The target is a DUF4288 domain-containing protein from Actinomadura rubrisoli, possibly one domain of a longer chain: MSRCRKAGGDWFGVRCVFRDANNGTYEERITLWRASEVSEAVAMAESEAVDYVKALDGVSYVRLAQAFSIDGEPGHGVEVFSLIRDSDLEASDYISRFFDTGSERQEDI

The binder is a minibinder of 77 residues, and its starting sequence is: MKKRVKYEDENGEWQYLPRNAEIKLIVYPDGRMILVLPASSEEEALESAKEQLGDNFEVLEVEKLNDDYYLVRAVKK

Predicted starting complex, target first:
């Protein structure tokens, strides 16, 4: 590879996934890393993920990491996460499907 | 209209590169990886992948996504 990197490296966001077996939940954590290459950012994020769960009972890192480059340096107004999904749902239905409003609890008997 | 860069992940689900990201890497529990990056040829894609992933991987597949982007499937050694 002949491309020149800026001094100090590039910025990456890394999303790691965790399972809390005691409560039946998942957690997704996004961390920010400066690195010369994306694999370095993942390695640092995974090391932090392992450290994160050491103090937690029943929580494990499920070893799924998703890293993406950040345009520029993190700061005020800088995008650090973006998720694009295909969906045929209208906006209100999309929100109801993925951001529960509590209507399901009202249907309890 | 900006081109959308989409690809099929290891589970067969369609995923997208965020519009402002140049590079995306997914590392799965079994050490498989998907790297999406800019390149103008398969040879350039492989060279860029080696730079981004270092020396501890084996390339399984290189796929052209569009004129400007390639997908590299790899596995950690």
């Amino acid at each position: 590879m002949s491309r020149c990197r800026k001094a100090g490296g590039d910025w990456f966001g890394v999303r790691c996934v965790f399972r809390d077996a005691n409560n039946g939940t998942y957690e997704e954590r996004i961390t920010l890393w400066r690195a010369s290459e994306v694999s370095e950012a993942v390695a640092m994020a995974e090391s932090e993920a392992v450290d994160y769960v050491k103090a937690l009972d029943g929580v494990s890192y499920v070893r799924l990491a998703q890293a993406f480059s950040i345009d520029g340096e993190p700061g005020h107004g800088v995008e650090v996460f973006s998720l694009i999904r295909d969906s045929d749902l209208e906006a209100s239905d999309y929100i109801s499907r993925f951001f529960d409003t509590g209507s399901e609890r009202q249907e309890d008997i | 209209m900006k081109k959308r860069v989409k690809y099929e992940d290891e589970n067969g689900e369609w995923q997208y590169l965020p519009r402002n990201a140049e590079i995306k890497l997914i590392v799965y529990p079994d050490g498989r990886m998907i790297l999406v990056l800019p390149a103008s040829s398969e040879e350039e894609a492989l060279e860029s992948a080696k730079e981004q992933l270092g020396d501890n991987f084996e390339v399984l597949e290189v796929e052209k996504l569009n004129d400007d982007y390639y997908l590299v499937r790899a596995v950690k050694k």

The site on the target has three parts. One is an exposed strand, Leu64 to Ser69, whose edge is open to a partner. Beside it lies a helix that presents Val38, Ser39, Val42 and Glu46. Around them are loops carrying Glu79, Ser82, Ile84 and Asp86. The binder lays its own strand, Ile23 to Tyr28, along the target strand, so the two backbones hydrogen-bond to each other. The side chains of Ile23 and Leu25 rest on target Val38, and Gln52, on the binder's helix, reaches the same target helix. Tyr16 and Asn20 meet the target's loops. Every structure and every binding effect described here is computed; nothing has been measured.

Each variant is compared with the parent sequence, meaning the best design so far. We begin with I26T. Ile26 sits in the binder's central strand, with its side chain against target Gln66. The variant is predicted to bind more tightly, and it becomes the parent sequence. Thr26 hydrogen-bonds to Gln66, where isoleucine could only pack. The likely reason is polarity: a polar partner suits glutamine's amide better than a greasy one.

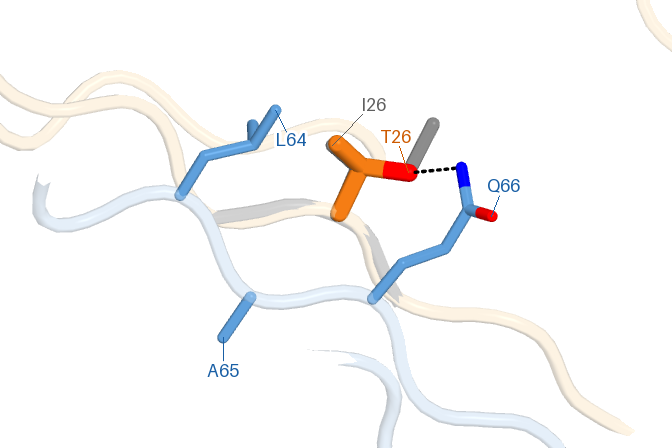
Close-up of I26T, with the old side chain in gray, the new one in orange and target residues Leu64, Ala65 and Gln66 in blue. Each close-up shows one of several predicted models, with close polar atoms joined by dashes; some don't hold up in repeat predictions, and the text doesn't count them.

The next variant is E51K, on the binder's helix. In the parent sequence Glu51 only grazes target Glu37. Reversing its charge is predicted to leave binding about the same, so the parent sequence stands. Lys51 makes the same glancing contact, probably too slight for its charge to matter much.

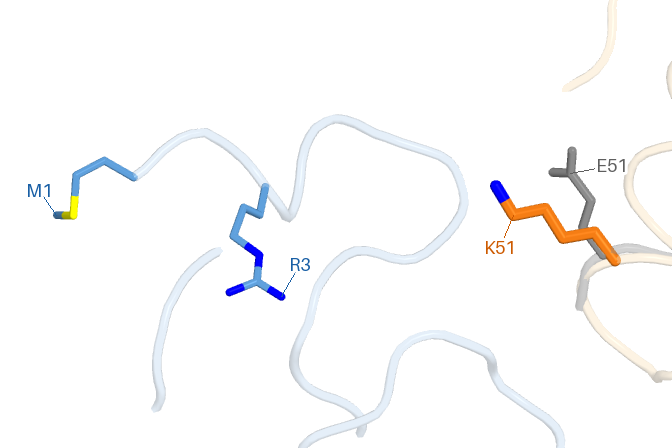
Close-up of E51K, with target residues Met1 and Arg3.

N20Q lengthens a loop side chain by one carbon while keeping its amide. Asn20 both packs on target Glu79 and hydrogen-bonds to it. The predicted binding hardly moves, and the mutation is not carried forward. Gln20 still packs on Glu79 but loses the hydrogen bond, which suggests that this bond, at the rim of the interface, contributes little.

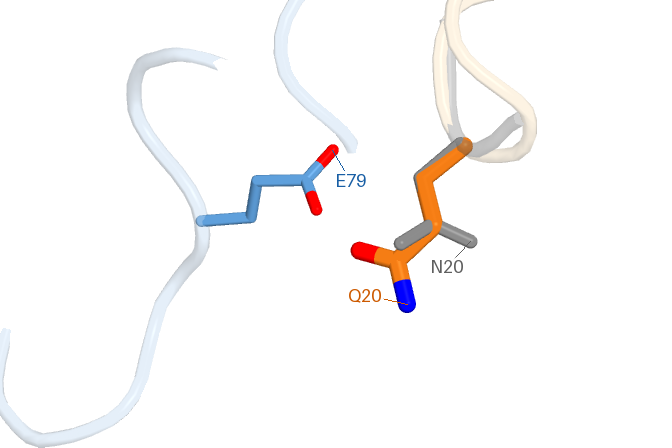
Close-up of N20Q, with target residue Glu79.

E44R/S48N changes two helix positions, neither of which has a steady contact with the target. No real change is predicted, and the parent sequence is kept. The new side chains find no steady contact either. Elsewhere, the salt bridge between binder Lys76 and target Glu46 disappears, apparently at little cost.

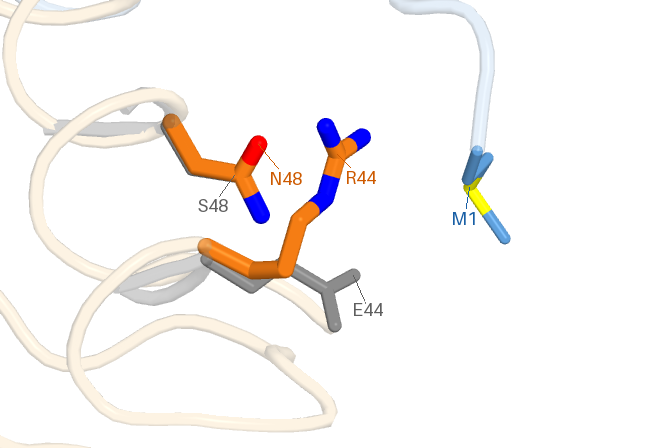
Close-up of E44R/S48N, with target residue Met1.

E44V returns to the first of those positions, this time swapping a charged side chain for a small greasy one. Glu44 has no steady contact to lose. This variant, too, is expected to bind about as well as the parent sequence, which remains in place. Val44 touches nothing steadily, though binder Arg19 now packs on target Ile84. Position 44 seems to lie too far from the target to matter much.

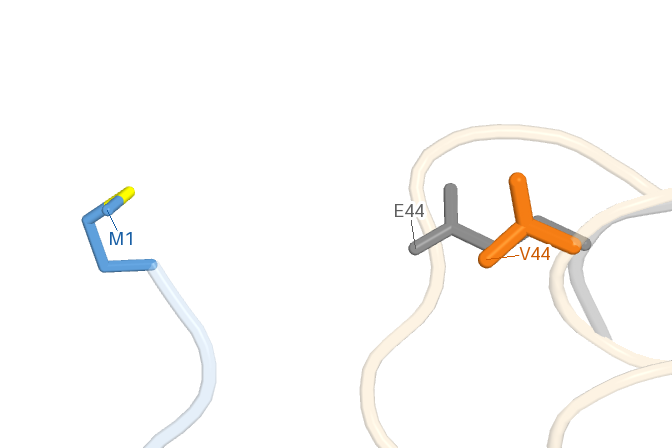
Close-up of E44V, with target residue Met1.

K6Y/P38G pairs two strand positions. Lys6 forms a salt bridge with target Asp86, while Pro38 has no steady contact. Binding is predicted to be essentially unchanged, and neither mutation is kept. Tyr6 and Gly38 both lack steady contacts, and the Lys76 salt bridge is lost as well, while Arg19 gains packing on Ile84. Salt bridges at this edge may be worth little, perhaps because water competes for the charges.

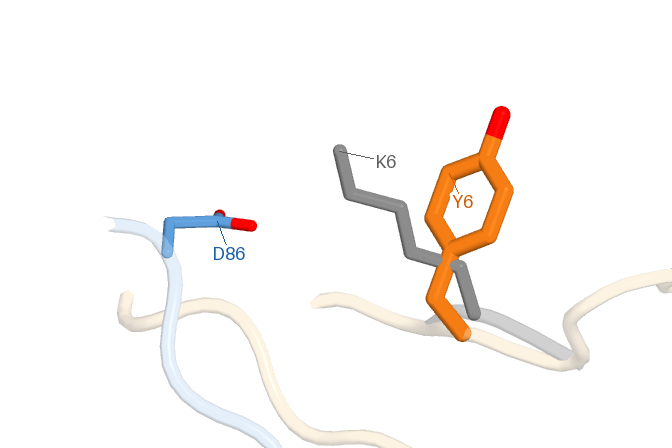
Close-up of K6Y, with target residue Asp86.

I23M/P29V alters both ends of the pairing strand. Ile23 packs on target Val38 and shares backbone hydrogen bonds with Ser69; Pro29 packs on Arg63. The pair is predicted to bind far more weakly, and the parent sequence stays. Yet the contacts look no poorer at either position: Met23 keeps Val38 and adds Phe12, and Val29 gains a backbone hydrogen bond with Arg63. The contacts do not explain so large a loss, nor can it be assigned to one mutation.

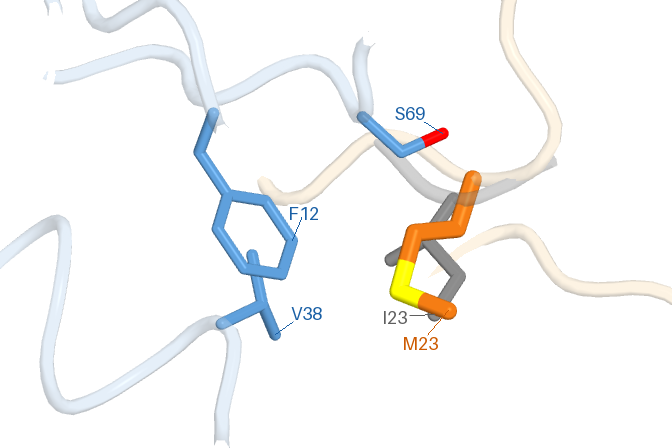
Close-up of I23M, with target residues Phe12, Val38 and Ser69.

R4E/L53K places new charges at two edges of the interface. Arg4 brushes target Ile84, and Leu53, on the helix, brushes Ser39. Together the mutations are expected to hurt binding, and they are dropped. Glu4 loses its touch on Ile84, while Lys53 still grazes Ser39. The neighboring Gln52 gives up its backbone pairing with Ser39, though its side chain gains a hydrogen bond to Glu37. That lost pairing may be part of the cost.

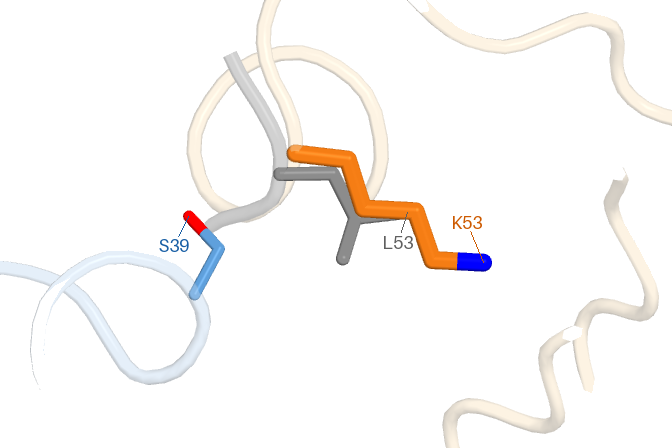
Close-up of L53K, with target residue Ser39.

E51Y/L53N revisits two helix positions. Glu51 grazes target Glu37 and Leu53 grazes Ser39. The prediction is weaker binding, so the parent sequence is unchanged. Tyr51 reaches slightly further, to Ser36 as well as Glu37, and Asn53 still only brushes Ser39. Both variants that replace Leu53 with a polar residue do worse, so a greasy side chain may be preferred there, but neither tests the position alone.

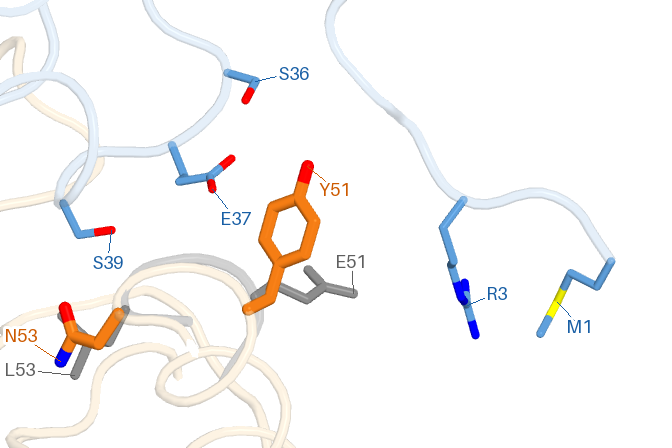
Close-up of E51Y/L53N, with target residues Met1, Arg3, Ser36, Glu37 and Ser39.

R4P/A21S joins two loop positions. Arg4 lightly touches target Ile84, and Ala21 lightly touches Phe68 and Ser69. This variant is predicted to bind more tightly, and both mutations enter the parent sequence. Ser21 now makes a side-chain hydrogen bond to the backbone of Ser69, something alanine cannot do. Pro4 has no steady contact, but Arg19 packs on Ile84. The new hydrogen bond is a plausible source of the gain, though the two mutations are not separated.

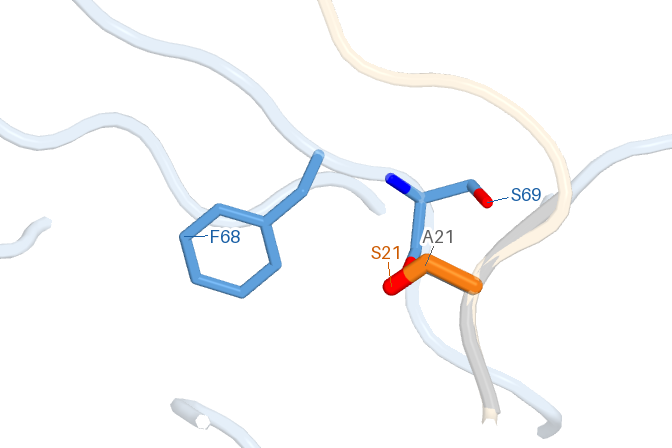
Close-up of A21S, with target residues Phe68 and Ser69.

E22K/T26I reverses a charge in the loop and restores isoleucine in the strand. Glu22 hydrogen-bonds to target Ser69 through its backbone, and Thr26 hydrogen-bonds to Gln66. The variant is predicted to bind more weakly and is set aside. Lys22 keeps the backbone bond, whereas Ile26 goes back to packing on Gln66. Losing the threonine's hydrogen bond fits the result, although the lysine could also contribute.

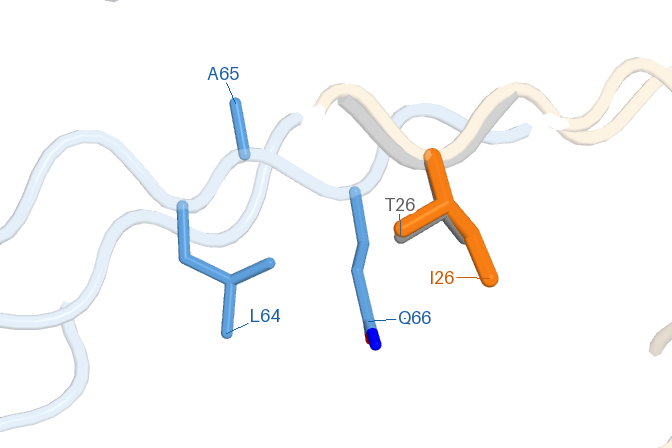
Close-up of T26I, with target residues Leu64, Ala65 and Gln66.

Y16R/Y28W changes two aromatic residues. Tyr16 packs on target Ile84 and Asp86 and hydrogen-bonds to Asp86, while Tyr28 packs on Leu64. Binding is expected to suffer, so both tyrosines remain. Arg16 trades the hydrogen bond for a salt bridge with Asp86 and still packs on Ile84; Trp28 still packs on Leu64. One possible reason is that a charged, flexible arginine replaces tyrosine's ring poorly, but tryptophan's extra bulk may matter too.

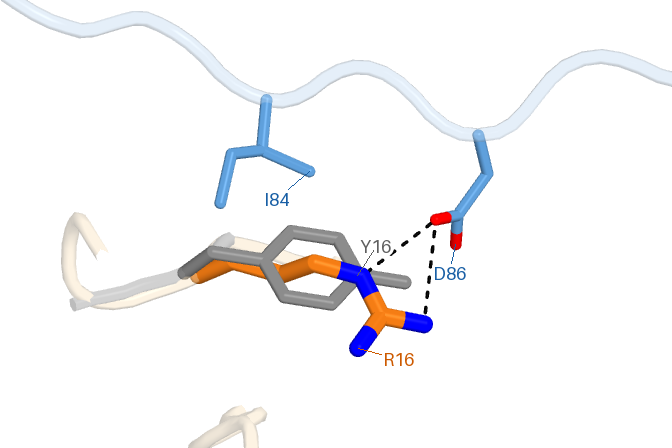
Close-up of Y16R, with target residues Ile84 and Asp86.

E22S tests position 22 alone. Glu22 meets target Ser69 only through its backbone. The predicted binding is about level with the parent sequence, which is retained. Ser22 keeps the backbone bond and adds another hydrogen bond to Ser69, yet with no clear benefit. The backbone may already supply most of what this position offers.

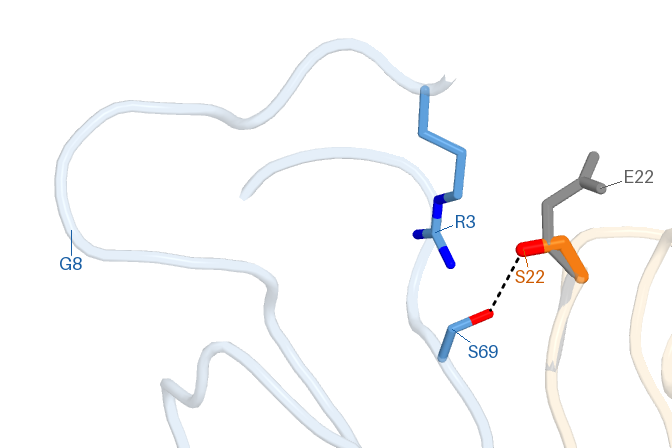
Close-up of E22S, with target residues Arg3, Gly8 and Ser69.

I23F puts an aromatic ring where Ile23 packs on target Val38. The variant is predicted to bind more weakly, and isoleucine stays. Phe23 keeps the backbone bonds with Ser69 but packs on Ser69 instead of Val38. New contacts elsewhere, including a salt bridge from Lys6 to Asp86, do not make up for it. The ring is probably too bulky to sit against Val38 as isoleucine does.

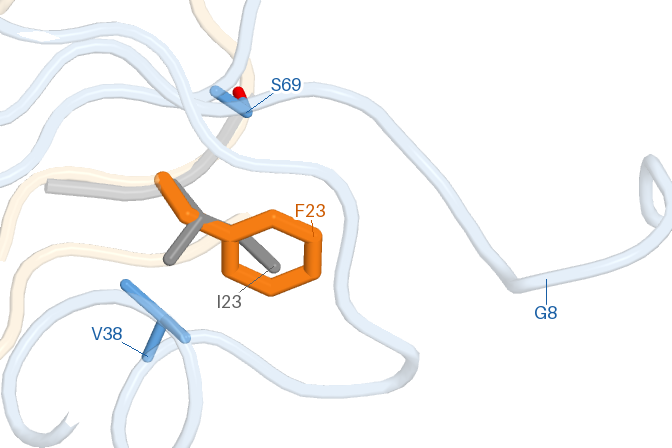
Close-up of I23F, with target residues Gly8, Val38 and Ser69.

L25N/V27L alters two more positions in the pairing strand. Leu25 packs on target Val38 and pairs through its backbone with Ala67; Val27 pairs through its backbone with Ala65. Weaker binding is predicted, and the parent sequence holds. All those contacts survive, and Leu53 even gains a backbone hydrogen bond to Ser39. A polar asparagine is likely a poorer partner for Val38 than leucine, though V27L may share the blame.

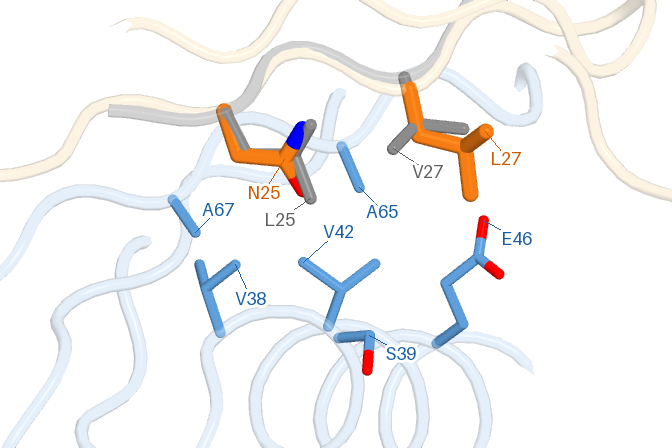
Close-up of L25N/V27L, with target residues Val38, Ser39, Val42, Glu46, Ala65 and Ala67.

W14P/K24L is the last variant. Trp14 barely reaches target Asp86, and Lys24 packs on Gln66. The pair is predicted to bind more tightly, and both mutations are carried forward. Leu24 packs on Phe68 as well as Gln66, and Pro14 still only skims Asp86. Around them, Pro4 settles on Ile84, Pro18 on Phe68, and Arg19 gains a backbone hydrogen bond to Ser82. A greasy side chain beside Phe68 is a reasonable explanation, but W14P is not tested separately.

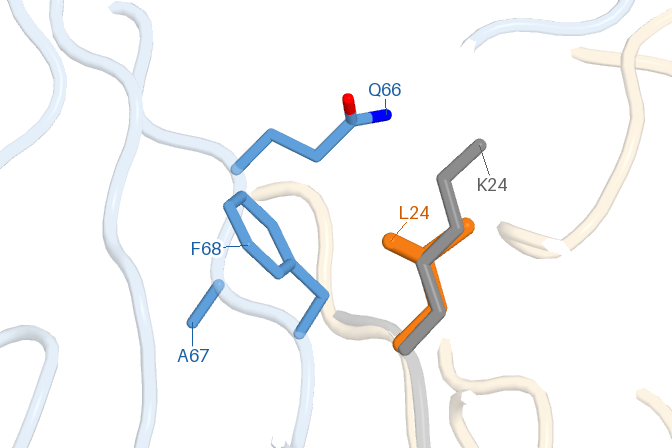
Close-up of K24L, with target residues Gln66, Ala67 and Phe68.

The best design therefore carries R4P, W14P, A21S, K24L and I26T, and is predicted to bind far more tightly than the starting sequence: MKKPVKYEDENGEPQYLPRNSEILLTVYPDGRMILVLPASSEEEALESAKEQLGDNFEVLEVEKLNDDYYLVRAVKK

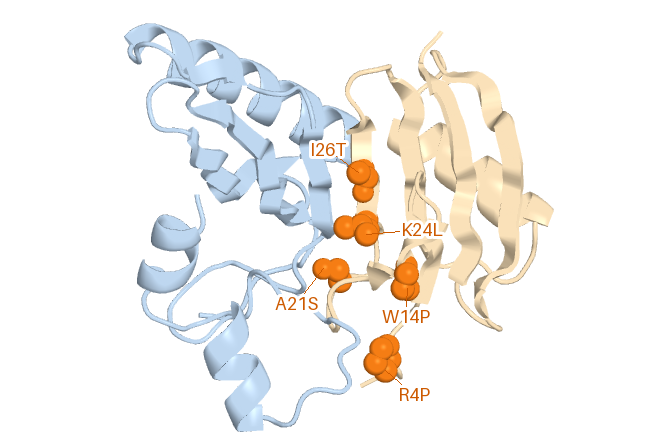
The whole final complex, with the target in pale blue, the binder in pale orange and the side chains that differ from the start as orange spheres.

What does this target want from a binder? The predictions favor a strand that pairs with the target's Ala65 to Ser69, with each side chain matched to its neighbor. Position 23 should remain isoleucine, since phenylalanine alone is predicted to hurt and methionine fares badly in company. Leucine looks right at 25, against Val38, although asparagine there was tried only alongside another mutation. Position 26 wants a small side chain that can hydrogen-bond to Gln66; threonine over isoleucine is the best-supported lesson here. Leucine at 24, near Phe68, and serine at 21, bonded to the backbone of Ser69, both look favorable, but each arrived with a proline mutation that may share the credit.

Around the strand, the predictions favor keeping Tyr16 against Ile84 and Asp86, and Leu53 near Ser39, both with the doubt that comes from paired mutations. Positions 20, 22, 44 and 51 tolerate the single changes tried, so they offer little to gain from similar swaps. The things to avoid are bulk at position 23, polar side chains facing Val38, and reliance on salt bridges at the rim, whose loss often costs little in these predictions.